# Reshaping a minibinder against a benzoate catabolism regulator

The target is an anaerobic benzoate catabolism transcriptional regulator from Bacillota, or possibly one domain of it: MNKIKALREKLRISIYDIAKVTGLAPSYVSNLEHGRRTNPSLEVMQKISSALGEKVEEVFKLNQEPDKKARMNILK

The starting binder has 84 residues: SPSSEDKVLEYLQRKLETAEPGQLSPFLPIMEIIYERWKKEFEEEKKKGKHGKHSKKEEKEQEERLKILKEIIKKFEKMEKENQ

Predicted structure:
Amino acid sequence: MNKIKALREKLRISIYDIAKVTGLAPSYVSNLEHGRRTNPSLEVMQKISSALGEKVEEVFKLNQEPDKKARMNILK
Amino acid sequence: SPSSEDKVLEYLQRKLETAEPGQLSPFLPIMEIIYERWKKEFEEEKKKGKHGKHSKKEEKEQEERLKILKEIIKKFEKMEKENQ
């Protein structure tokens, strides 16, 4: 579902690299990547997406098309 | 054929061209981590000395990739500073 694994592999970085930069626990990042944890906060999604150099909607497959306002399509 | 590092550099250069200003601050630390990792690998290659007929060529390619990555990081820093 999300693109965390695909994008970090493209950059050739690890879950631990993301955890270090974002301040998130490595296990939490792993659980998000594998879909074992769902519904991360906007703040968490922004931290991970920024660490991967991508927009939130690209990493988490949201339907926020070209609108660059901080609107989220997470069924809200 | 391009190395996996060359593909990383291409991806980063594309991000420079398409990134929104002010949205890349946390991405810079990731690029520094990549740089330090590649630098360690380069230093290890140098310490091995000669290990076959291509060691100097590989060493030079690694050094050139480090220079390119550093230039990309500088451009990101400049772009972020100018748009703050």

The site combines the target's nonpolar L11, I13, I18, V21, A51 and L52 with charged K10, R12, D17 and E54 and a stretch of backbone around S50 and G53. The binder meets it with helices 1 and 2.

All structures and outcomes here are computed, and none is measured. Each variant carries one swap and is compared with the template, the best design up to that point.

## 1. I33P

Binder I33, in helix 2, rests against target D17. Would the I33P variant be predicted to bind less well than the template?

Result: Yes, far less well. The variant has no reliable modelled position on the target. Proline lacks a backbone NH and probably disrupts this interface helix. I33 stays.

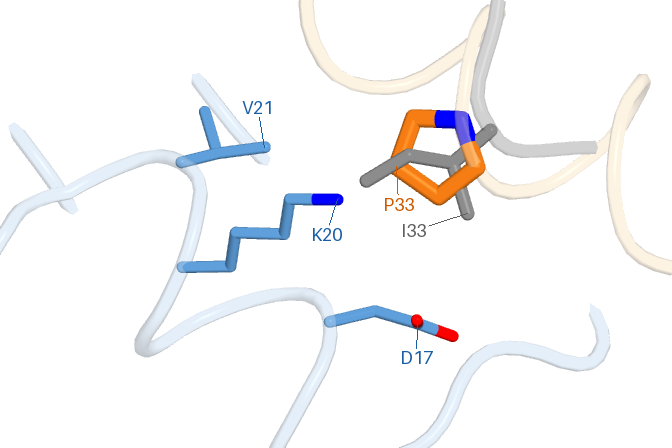
I33P near target D17, K20 and V21, with the old side chain gray, the new one orange and target residues blue. Throughout, dashed lines are the polar contacts of just the one model drawn; the discussion ignores those that don't recur across predictions.

## 2. K15L

Binder K15, in helix 1, lies against target G53, hydrogen-bonds to its backbone and forms a salt bridge with target E54. With K15L, would the modelled complex be more or less stable?

Result: Much less stable. Leucine only grazes G53. Losing the charged amine, which made both polar links, is the likely cost. K15 stays.

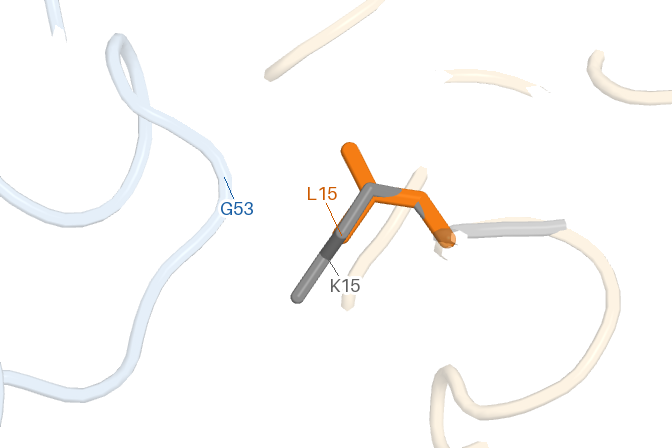
K15L beside target G53, with the old binder laid onto the new pose.

## 3. E20D

Binder E20 sits in a loop and just brushes target K55. Would you expect E20D to loosen the binder's hold?

Result: No, the predicted hold is essentially unchanged. Aspartate keeps the charge and the glancing contact, so side-chain length seems unimportant here. E20 stays.

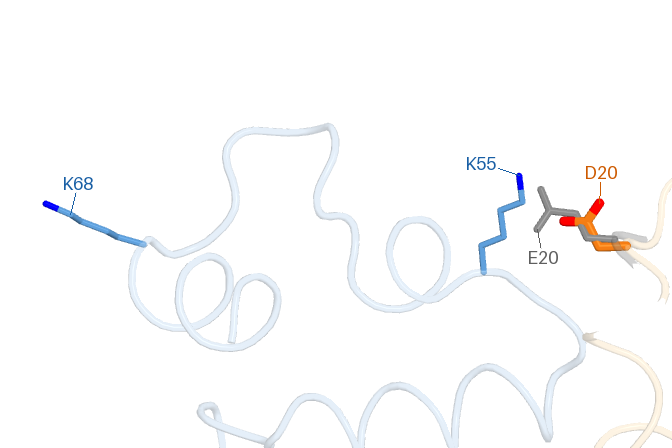
E20D near target K55 and K68.

## 4. E20R

The same loop glutamate, at the edge of target K55, now becomes positive. Would the E20R variant be predicted to bind less well?

Result: No, about as well. Arginine finds no lasting partner on the target. Since even charge reversal is tolerated, this position probably contributes little. E20 again stays.

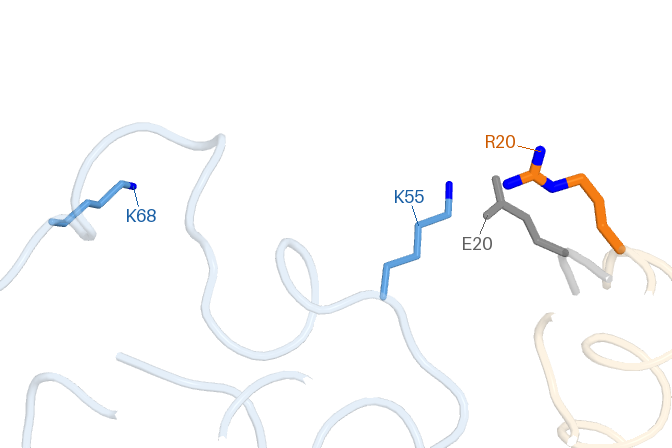
E20R near target K55 and K68.

## 5. Y11R

Binder Y11, in helix 1, lies across target K10 and L11 and hydrogen-bonds to E54. Would Y11R make the modelled complex more or less stable?

Result: About equally stable. Arginine still covers K10 and L11 and forms a salt bridge with E54, while binder F27 gains contact with target A51. Repulsion from the nearby K10 may offset these gains. The template keeps Y11.

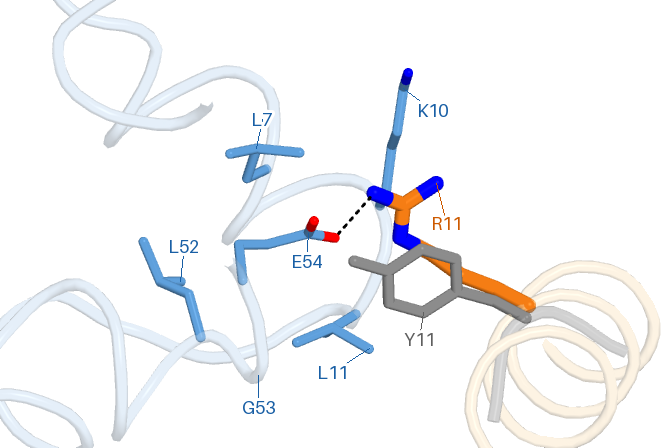
Y11R among target L7, K10, L11, L52, G53 and E54.

## 6. I30M

Binder I30, in helix 2, nestles among target I13, D17, V21 and A51. Would you expect I30M to loosen the hold?

Result: No, it is predicted to tighten it. Methionine touches I13, D17 and V21 and reaches I18, though direct contact with A51 drops away. Binder F27 now meets A51, and binder Q23 hydrogen-bonds to the target's G53 backbone. A longer, unbranched chain probably fits this largely nonpolar hollow better. This variant becomes the template.

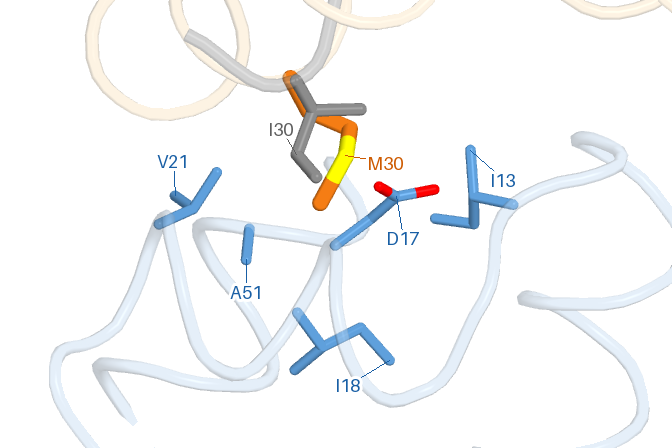
I30M among target I13, D17, I18, V21 and A51.

## 7. L12F

Binder L12, in helix 1, only skims target L11. Would the L12F variant be predicted to bind less well?

Result: Yes, less well. Phenylalanine makes fuller contact with L11, and binder Y11 gains a hydrogen bond to the target's L52 backbone, but the Q23 bond to G53 disappears. The ring may nudge the helices out of their preferred fit, although the contacts do not settle this. L12 stays.

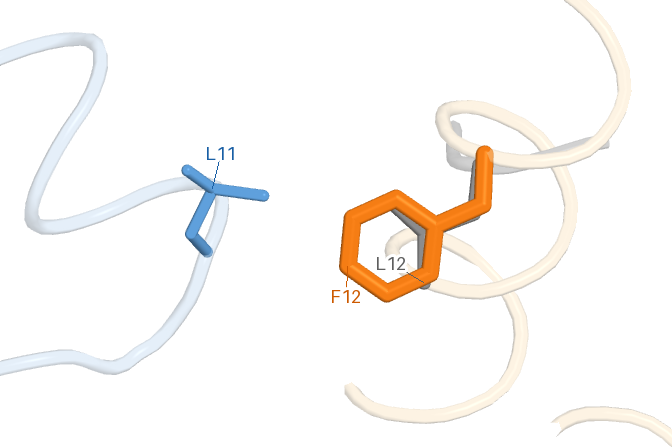
L12F beside target L11.

## 8. M30Y

Binder M30 touches target I13, D17, I18 and V21. With M30Y, would the modelled complex be more or less stable?

Result: Much less stable. No dependable arrangement of the complex emerges. A rigid ring with a polar tip probably cannot settle where flexible methionine does. M30 stays.

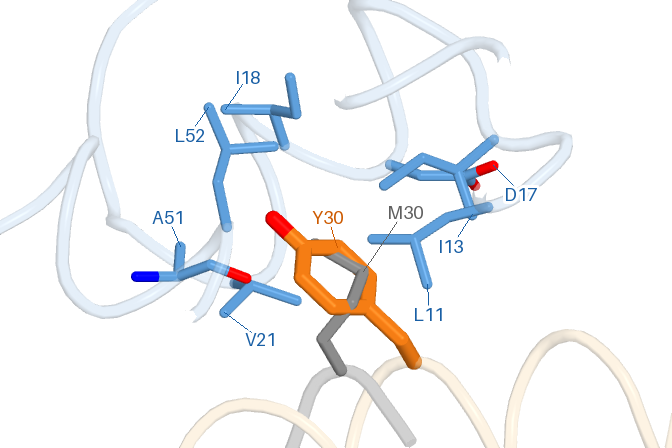
M30Y with target L11, I13, D17, I18, V21, A51 and L52.

## 9. I68T

Binder I68, in helix 3, makes no persistent contact with the target. Would you expect I68T to loosen the hold?

Result: No, the predicted hold hardly changes. Threonine also stays off the target, and the binder apparently tolerates a smaller, more polar residue here. I68 is retained.

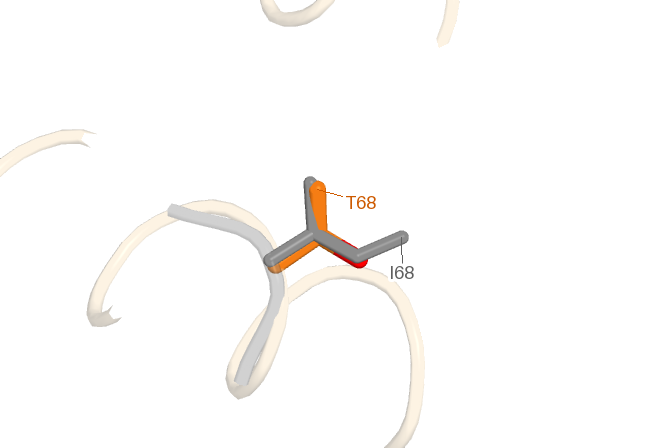
I68T, with no target residue close enough to draw.

## 10. E5Y

Binder E5, in helix 1, forms a salt bridge with target R12. Would the E5Y variant be predicted to bind less well?

Result: No, about as well. Tyrosine lies against R12 and hydrogen-bonds to it, binder E41 takes up a salt bridge with R12, and the Q23 bond to target G53 goes. The gains and losses seem to balance. E5 stays.

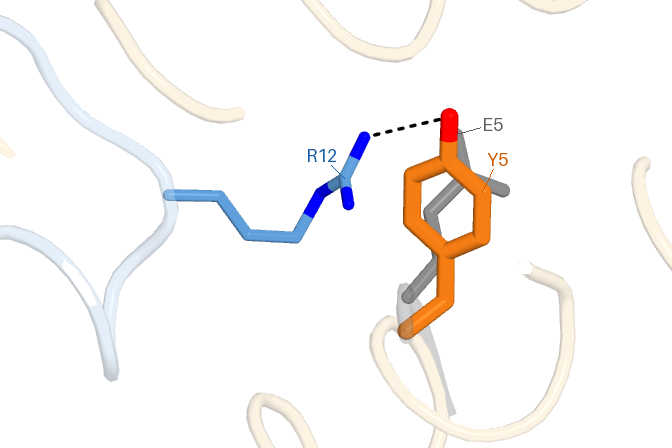
E5Y beside target R12.

## 11. P26Q

Binder P26, in helix 2, leans on target S50. Would P26Q make the modelled complex more or less stable?

Result: About equally stable. Glutamine keeps the contact and adds a hydrogen bond to S50. That bond may merely replace ones both groups would make with water. P26 stays.

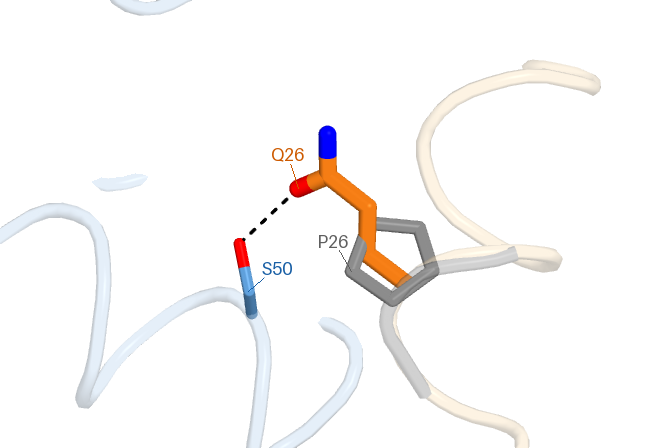
P26Q beside target S50.

## 12. P29A

Binder P29, in helix 2, sits against target V21. Would you expect P29A to loosen the hold?

Result: No, it is predicted to tighten it. Alanine still touches V21. Binder F27 gains a backbone-to-backbone hydrogen bond with target S50 while losing contact with A51, and the Q23 bond to G53 is lost. Removing proline may let helix 2 seat itself more favorably. This variant becomes the template.

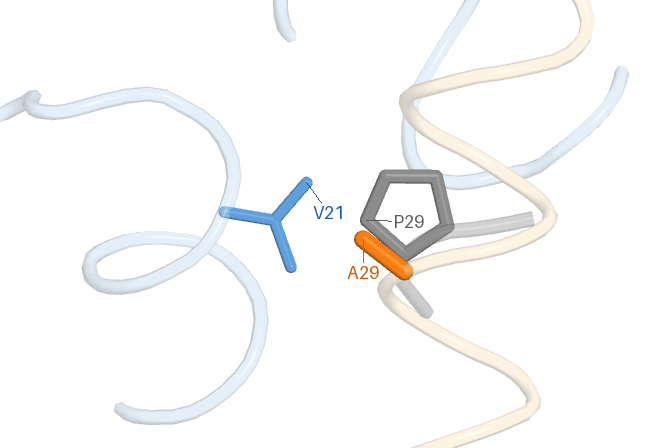
P29A beside target V21.

## 13. L12F with A29 in place

In the current template, binder L12 rests fully against target L11. Would the L12F variant be predicted to bind less well in this setting?

Result: Yes, less well again. Phenylalanine touches L11, and binder Y11 again bonds to the target's L52 backbone. However, binder M30 loses a contact with target A51 that this template has, and binder I34 loses one with target L11. The extra bulk seems to disturb neighboring packing. L12 stays.

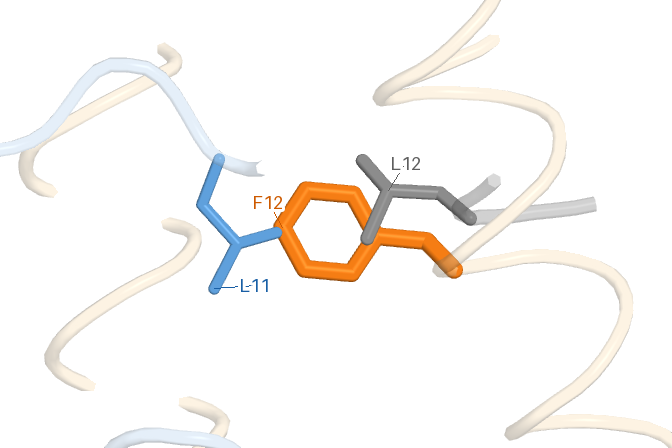
L12F beside target L11.

## 14. H51K

Binder H51 belongs to helix 2 but has no sustained contact with the target. With H51K, would the modelled complex be more or less stable?

Result: About equally stable. Lysine does not engage the target either, which probably explains the indifference. H51 stays.

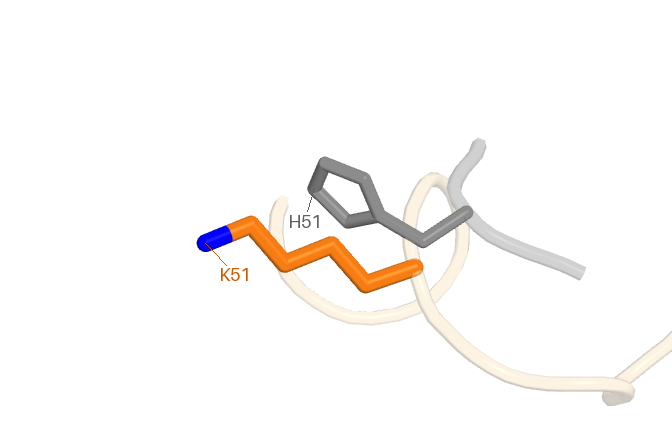
H51K, with no target residue near enough to show.

## 15. S4P

Binder S4, early in helix 1, touches target R12 and hydrogen-bonds to it. Would you expect S4P to loosen the hold?

Result: No, the predicted hold is much the same. Proline keeps the contact without the hydrogen bond, so that bond seems dispensable. A helix's first turn generally accepts proline more readily than later turns do. S4 stays.

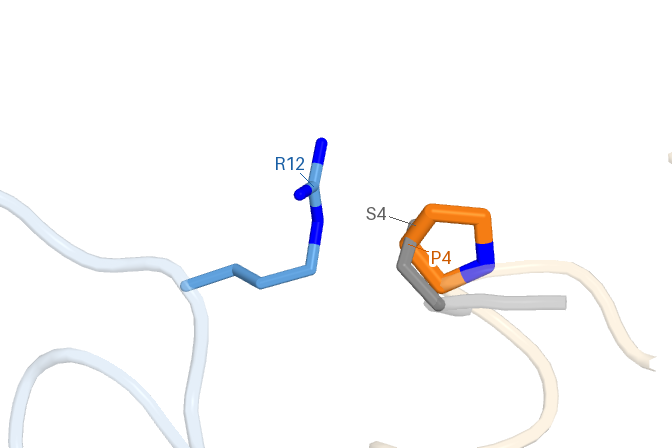
S4P beside target R12.

## 16. M30H

Binder M30 now touches target I13, D17, I18, V21 and A51. Would the M30H variant be predicted to bind less well?

Result: Yes, far less well. Yet histidine keeps these neighbors and adds hydrogen bonds to the backbone of D17, I18 and A51. Binder P26 also gains contact with A51, and binder R37 bonds to the target's R12 backbone. The contacts alone do not explain the drop. Burying a stiff, polar ring among nonpolar side chains may cost more than the bonds repay. M30 stays.

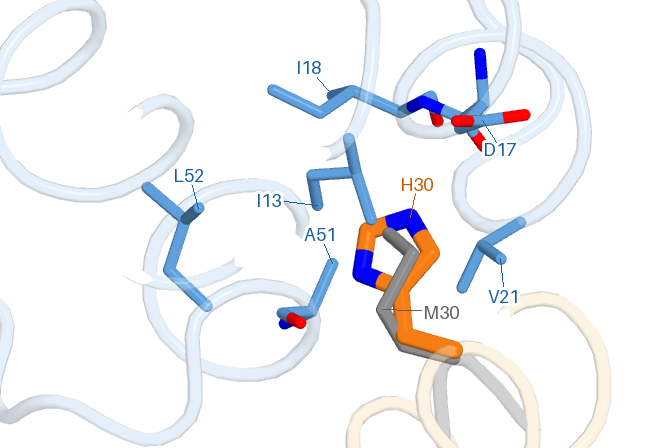
M30H among target I13, D17, I18, V21, A51 and L52.

## The final design

The best design carries I30M and P29A. Its modelled interface is confident, and it is predicted to bind far better than the starting binder.

Final sequence: SPSSEDKVLEYLQRKLETAEPGQLSPFLAMMEIIYERWKKEFEEEKKKGKHGKHSKKEEKEQEERLKILKEIIKKFEKMEKENQ

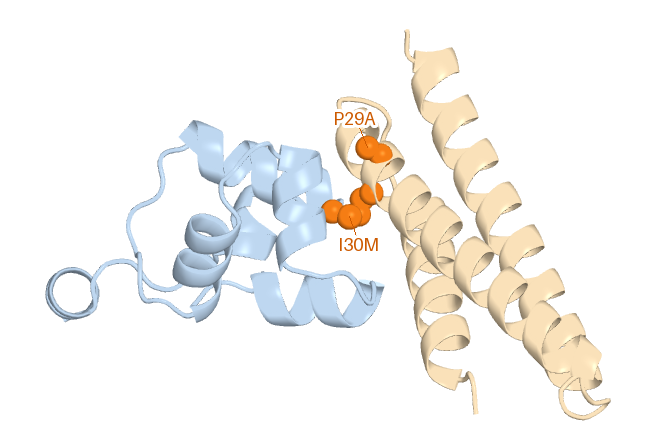
The whole final complex, with the target pale blue, the binder pale orange and side chains that differ from the start as orange spheres.

## What this target wants

The predictions favor a flexible, nonpolar side chain at binder position 30, facing target I13, I18, V21 and A51. Methionine does better there than isoleucine, while tyrosine and histidine fare very badly. Alanine is favored over proline at position 29, and leucine over phenylalanine at 12. At 15, the predictions strongly favor lysine, which reaches target E54 and the G53 backbone, over leucine.

Binder V8, F27 and I34 gather around target L11, and R37 pairs with target D17, though no variant tests these positions. Position 11 accepts tyrosine or arginine, both able to cover target L11 and bond to E54. Positions 4, 5, 20, 26, 51 and 68 tolerate the swaps tried.

The predictions argue for avoiding rings at 12 and 30, proline at 29 and 33, and loss of lysine's polar tip at 15. They also caution against judging a swap by its added hydrogen bonds alone.